The target is the ParE toxin of the parDE type II toxin-antitoxin system from Bacteroidales.

Target sequence: MVLYSLQALDDFDDIFEGLLHWDKIELSVQFTQDYISELKKQCESIPSKLIHINTTYPDHKRFDEKVHRYRRNQNTIWYIIYDIDDNKNIYINKIISNHLTIEEQE

Starting nanobody, numbered sequentially along the chain: QVQLVQSGGGLVQAGGSLRLSCAASVRIRTSFSIGWYRQAPGKQRELVADIKFDGSTNYADSGKGRFTISRDNAKNTVYLQMNRLKPEDTAVYYCHAYRTLVEEIEAWGQGTQVTVSS

All structures here are computed, and each mutation's effect is inferred from the predicted interface rather than measured.

## Step 1: L101K

The L101K mutant looks like a step backward in predicted binding. Neither the starting design nor this CDR3 variant docks convincingly, so contacts cannot explain the difference. The starting design remains the baseline.

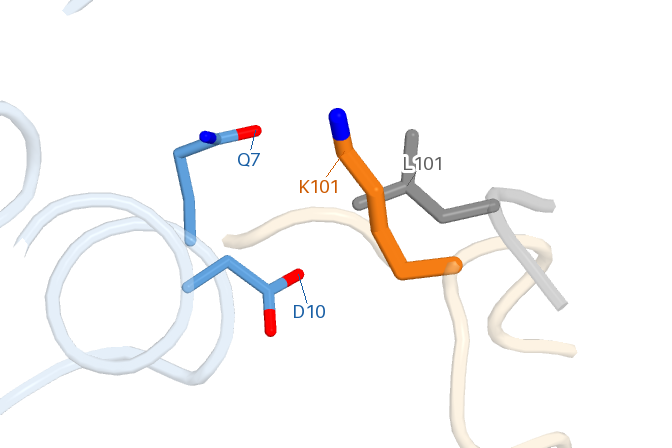
L101K near target Gln7 and Asp10, with the old binder overlaid on the new pose, the old side chain gray, the new one orange and target residues blue. These views use one predicted model apiece and draw its polar contacts as dashes; the text counts only contacts that most of the models share.

## Step 2: R27K

The R27K variant keeps about the same predicted affinity. The swap preserves a positive charge in CDR1, and Lys27 finds no consistent partner on the target. The baseline retains Arg27.

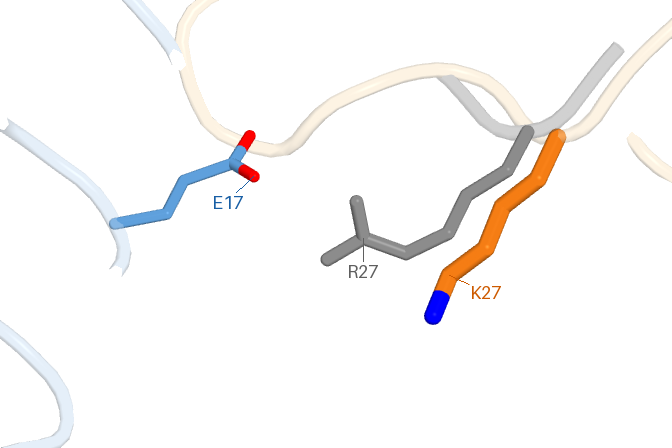
R27K beside target Glu17.

## Step 3: R27V, T30S, L101F

Together, R27V, T30S and L101F are predicted to disfavor complex formation. They remove a charge and a methyl group from CDR1 and add an aromatic ring to CDR3. Docking remains uncertain and no single mutation can be blamed. None is kept.

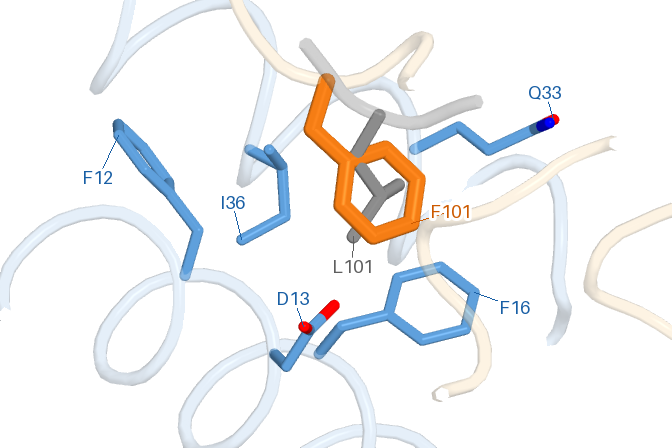
L101F with target Phe12, Asp13, Phe16, Gln33 and Ile36.

## Step 4: E103V

With E103V introduced, predicted affinity rises. The binder now adopts a credible pose, with Val103 of CDR3 resting against target Tyr4 and Leu9. This greasy patch probably suits a small hydrophobic side chain better than a carboxylate, which is costly to strip of water. E103V enters the baseline.

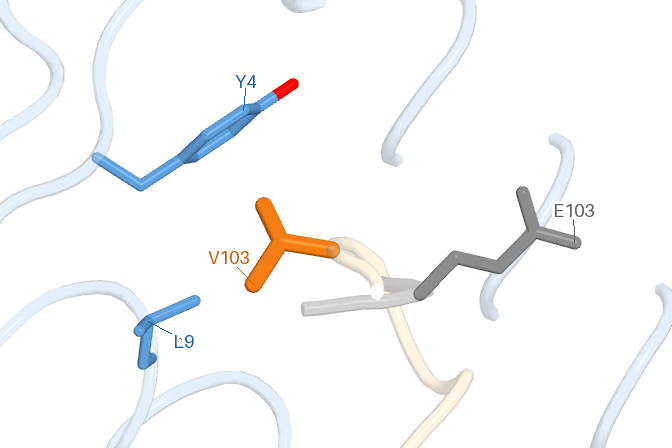
E103V with target Tyr4 and Leu9.

## Step 5: F53Y

F53Y is predicted to preserve affinity. In CDR2, Phe53 lies against target Phe16 and Val29. Tyrosine keeps both contacts and adds a hydrogen bond to target Gln33, which may merely replace bonds to water. The baseline keeps Phe53.

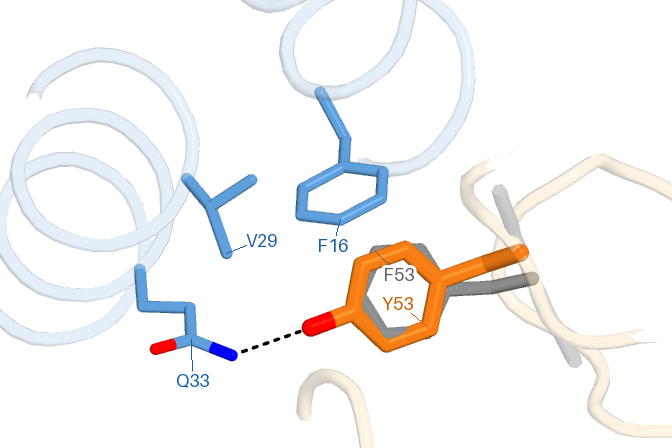
F53Y with target Phe16, Val29 and Gln33.

## Step 6: F53I

The F53I mutant looks like an improvement in modelled binding. Ile53 holds on to target Val29 but gives up Phe16, which now meets binder Thr30 and Ser31. Removing the ring plausibly lets CDR1 settle against the target helix. F53I joins the baseline.

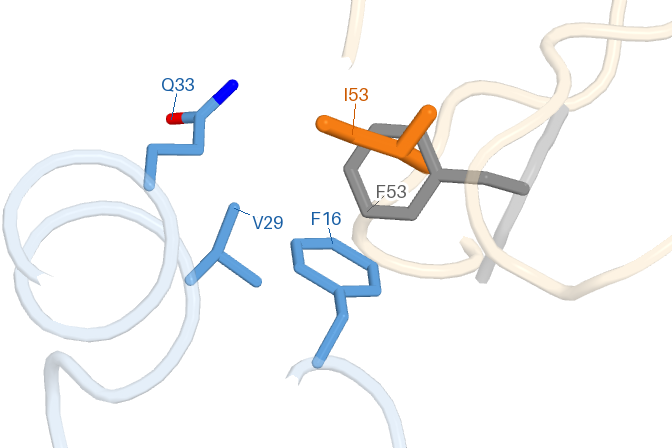
F53I with target Phe16, Val29 and Gln33.

## Step 7: R29Y, S31L, D54N

The variant carrying R29Y, S31L and D54N loses much of its predicted affinity. In the baseline, binder Arg29 forms salt bridges with target Asp10, Asp14 and Glu17. Binder Ser31 hydrogen-bonds to Asp13, and binder Asp54 touches target Val29.

The variant has no reliable placement. Tyrosine cannot balance the acidic cluster and leucine lacks serine's hydroxyl, both plausible causes, though neither is isolated. All three mutations are dropped.

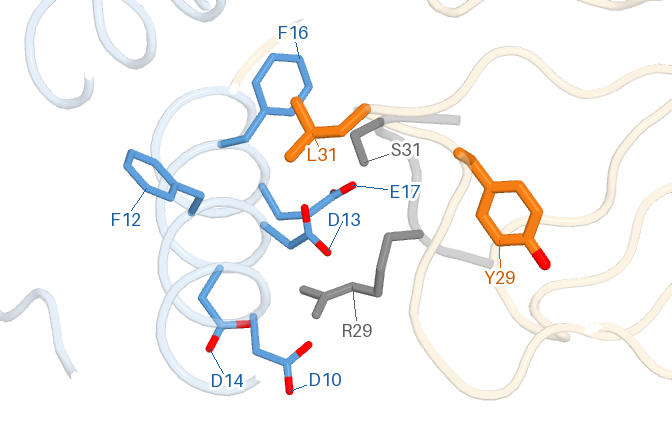
R29Y and S31L with target Asp10, Phe12, Asp13, Asp14, Phe16 and Glu17.

## Step 8: F32Y, R99T, E104P

In the prediction, F32Y, R99T and E104P together favor complex formation. Binder Arg99 gives up a salt bridge to target Asp13, and none of the three new residues makes a lasting target contact. Binder Leu101, however, gains contacts with Phe12 and Asp13.

The benefit may be indirect: threonine could free space, or proline could stiffen CDR3. The credit cannot be divided, and all three enter the baseline.

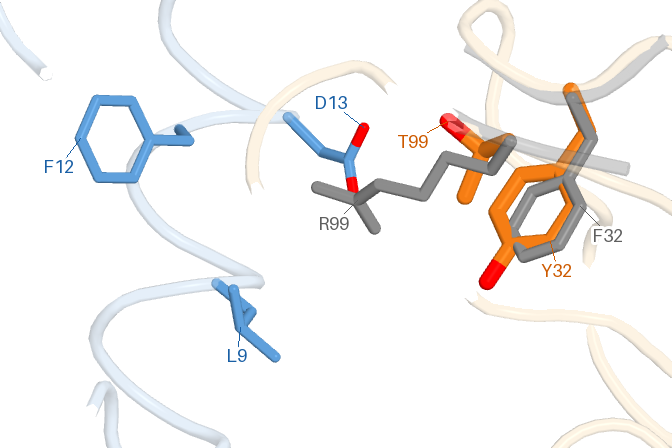
R99T and F32Y with target Leu9, Phe12 and Asp13.

## Step 9: L101F

With L101F introduced on its own, predicted affinity falls sharply. Binder Leu101 nestles among target Phe12, Asp13, Phe16 and Ile36, whereas the phenylalanine variant no longer docks convincingly. The site seems to need a nonpolar side chain of limited bulk, which also fits the poorer result with lysine. Leu101 stays.

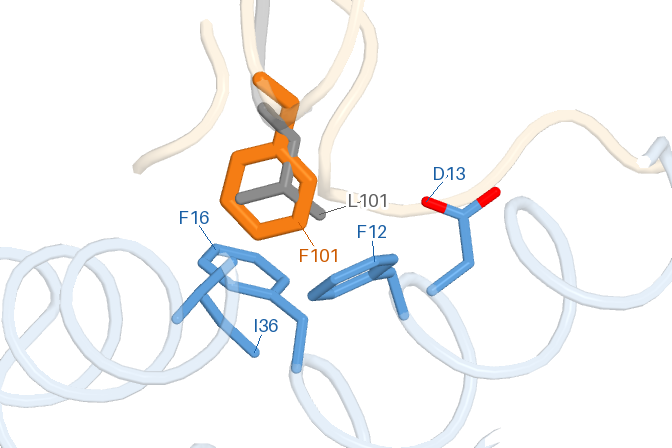
L101F with target Phe12, Asp13, Phe16 and Ile36.

## Step 10: V102F

V102F is predicted to lower affinity greatly. Val102 of CDR3 contacts target Tyr4, Leu9 and Phe12, and its backbone hydrogen-bonds to Lys40. With phenylalanine the pose becomes uncertain, perhaps because the ring crowds this patch and pushes the backbone away. The baseline keeps Val102.

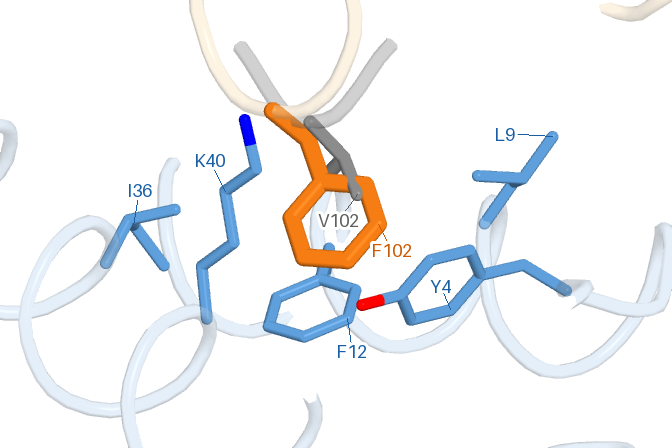
V102F with target Tyr4, Leu9, Phe12, Ile36 and Lys40.

## Step 11: R27S, T30A, D54L

The R27S, T30A and D54L mutant looks like a large step backward in predicted binding. In the baseline, binder Arg27 forms a salt bridge with target Glu17. Binder Thr30 hydrogen-bonds to Glu17 through both backbone and side chain while touching Phe16, and Asp54 contacts target Val29.

The variant lacks a dependable pose. Removing two side-chain partners of Glu17 is a likely cause, but D54L may contribute. The set is discarded.

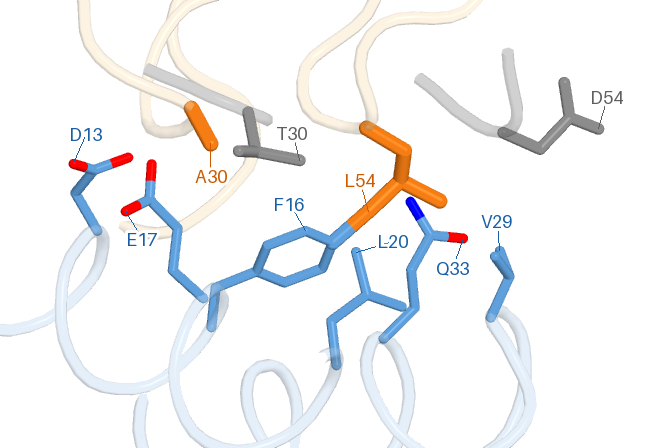
T30A and D54L with target Asp13, Phe16, Glu17, Leu20, Val29 and Gln33.

## Step 12: S31L, N58K, V103G

The variant combining S31L, N58K and V103G suffers a large loss of predicted affinity, and its docking is unresolved. Leucine removes binder Ser31's hydroxyl, the partner of target Asp13, and glycine removes the side chain covering Tyr4 and Leu9. Binder Asn58 has no regular target contact to lose, so the other two mutations are likelier causes. The baseline is unchanged.

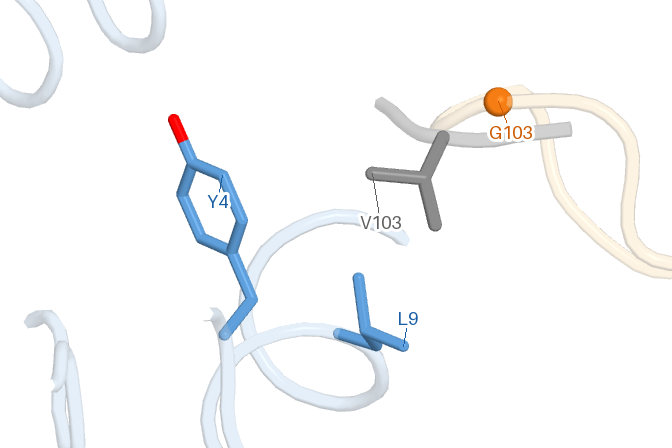
V103G with target Tyr4 and Leu9, the variant overlaid on the earlier design's pose.

## Step 13: I53F

The reversion I53F is expected to strongly disfavor complex formation. Binder Ile53 now touches target Val29 and Gln33, and phenylalanine trades Gln33 for Phe16. As in step 6, the smaller side chain does better, possibly because a ring competes with CDR1 for room around Phe16. Ile53 stays.

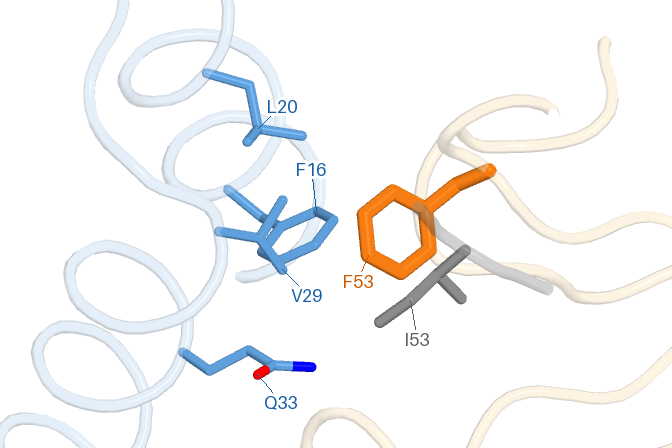
I53F with target Phe16, Leu20, Val29 and Gln33.

## Step 14: T30N

With T30N introduced, computed affinity drops steeply. Binder Asn30 keeps the backbone hydrogen bond to target Glu17, touches Leu20 and adds a hydrogen bond to His21. It loses threonine's side-chain bond to Glu17 and its contact with Phe16.

Threonine's hydroxyl and methyl groups seem well matched to these adjacent acidic and aromatic residues, and the new contacts do not compensate. The baseline keeps Thr30.

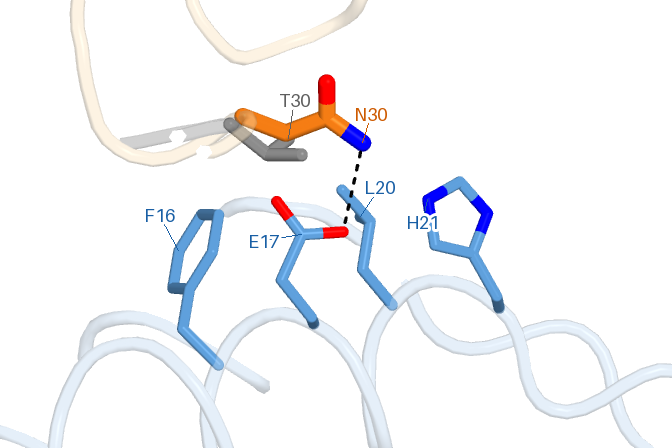
T30N with target Phe16, Glu17, Leu20 and His21.

## Step 15: I105T

I105T is predicted to weaken binding substantially. Ile105 of CDR3 only grazes target Leu9, and threonine loses even that. So small a contact hardly explains the drop, though isoleucine may help support the loop's shape. The mutation is not kept.

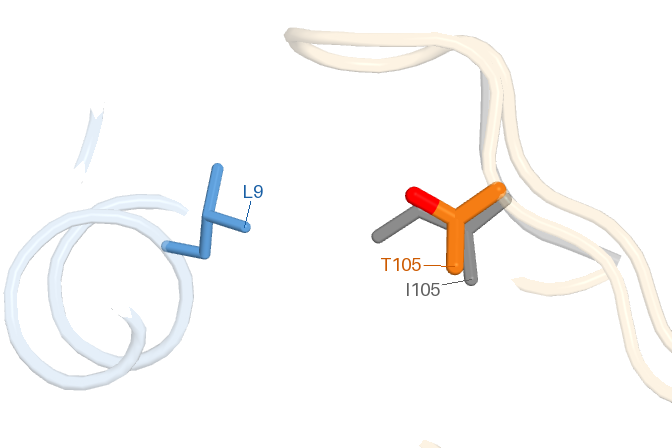
I105T near target Leu9.

## Step 16: R29K, S31Y, I53F

The R29K, S31Y and I53F mutant looks like a major setback for predicted binding, and its pose shifts. Of arginine's three salt bridges, binder Lys29 retains only the one to target Asp10. Binder Tyr31 touches Asp13 and Phe16 without serine's hydrogen bond, and Phe53 again trades Gln33 for Phe16.

Binder Arg27 moves from Glu17 to Asp10 and Asp14, while Thr30 exchanges both hydrogen bonds to Glu17 for one to Asp13. CDR1 appears to slip along the helix. Since I53F alone is already very costly, the other mutations' share is unclear. The baseline stands.

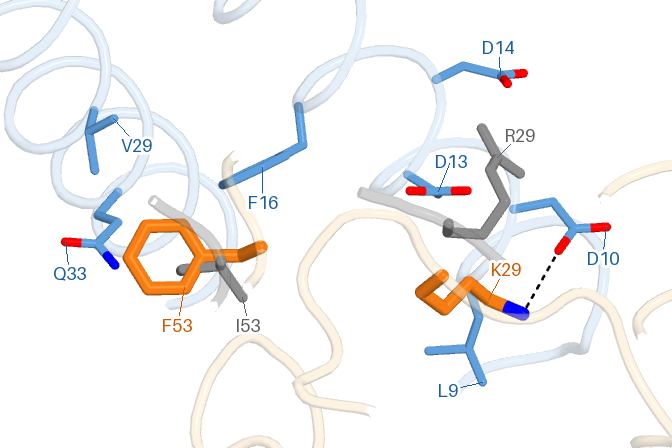
R29K and I53F with target Leu9, Asp10, Asp13, Asp14, Phe16, Val29 and Gln33.

## What the predictions favor

The best design is the baseline from step 8, carrying F32Y, F53I, R99T, E103V and E104P. It is predicted to bind far better than the start, with moderate confidence in its interface.

Final sequence: QVQLVQSGGGLVQAGGSLRLSCAASVRIRTSYSIGWYRQAPGKQRELVADIKIDGSTNYADSGKGRFTISRDNAKNTVYLQMNRLKPEDTAVYYCHAYTTLVVPIEAWGQGTQVTVSS

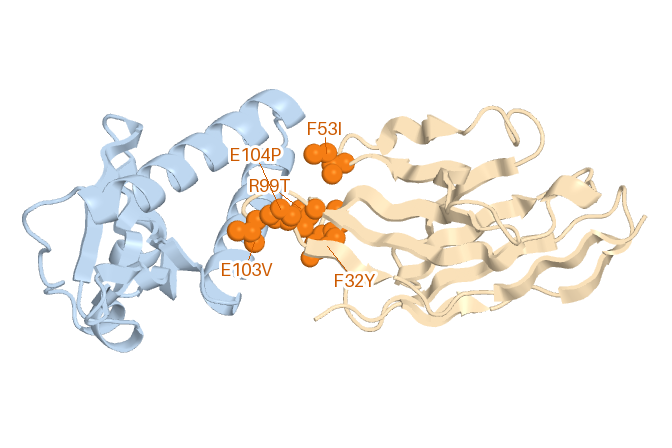
The final complex, with the target pale blue, the binder pale orange and side chains that differ from the start as orange spheres.

Along the target's acidic helix, the predictions favor positive charges and small hydroxyl side chains in CDR1. Binder Arg29 spans Asp10, Asp14 and Glu17, and Arg27 adds a salt bridge to Glu17. Thr30 and Ser31 bond to Glu17 and Asp13, respectively, while both touch Phe16. Of these four, only Thr30 is changed alone in a docked baseline, so the case for the others is less direct.

On the hydrophobic surface, the predictions favor aliphatic side chains. Binder Leu101 fits among Phe12, Phe16 and Ile36, and Val102 and Val103 cover Tyr4 and Leu9, with Val102's backbone bonded to Lys40. In CDR2, Ile53 meets target Val29 and Gln33, with Asp54 also touching Val29. Binder Ile105 is worth retaining despite its slight contact.

The predictions argue against aromatic rings at binder positions 53, 101 and 102, lysine at 101, glutamate at 103, and changes that disturb CDR1's hold on Glu17. An added hydrogen bond alone is no assurance of better predicted binding.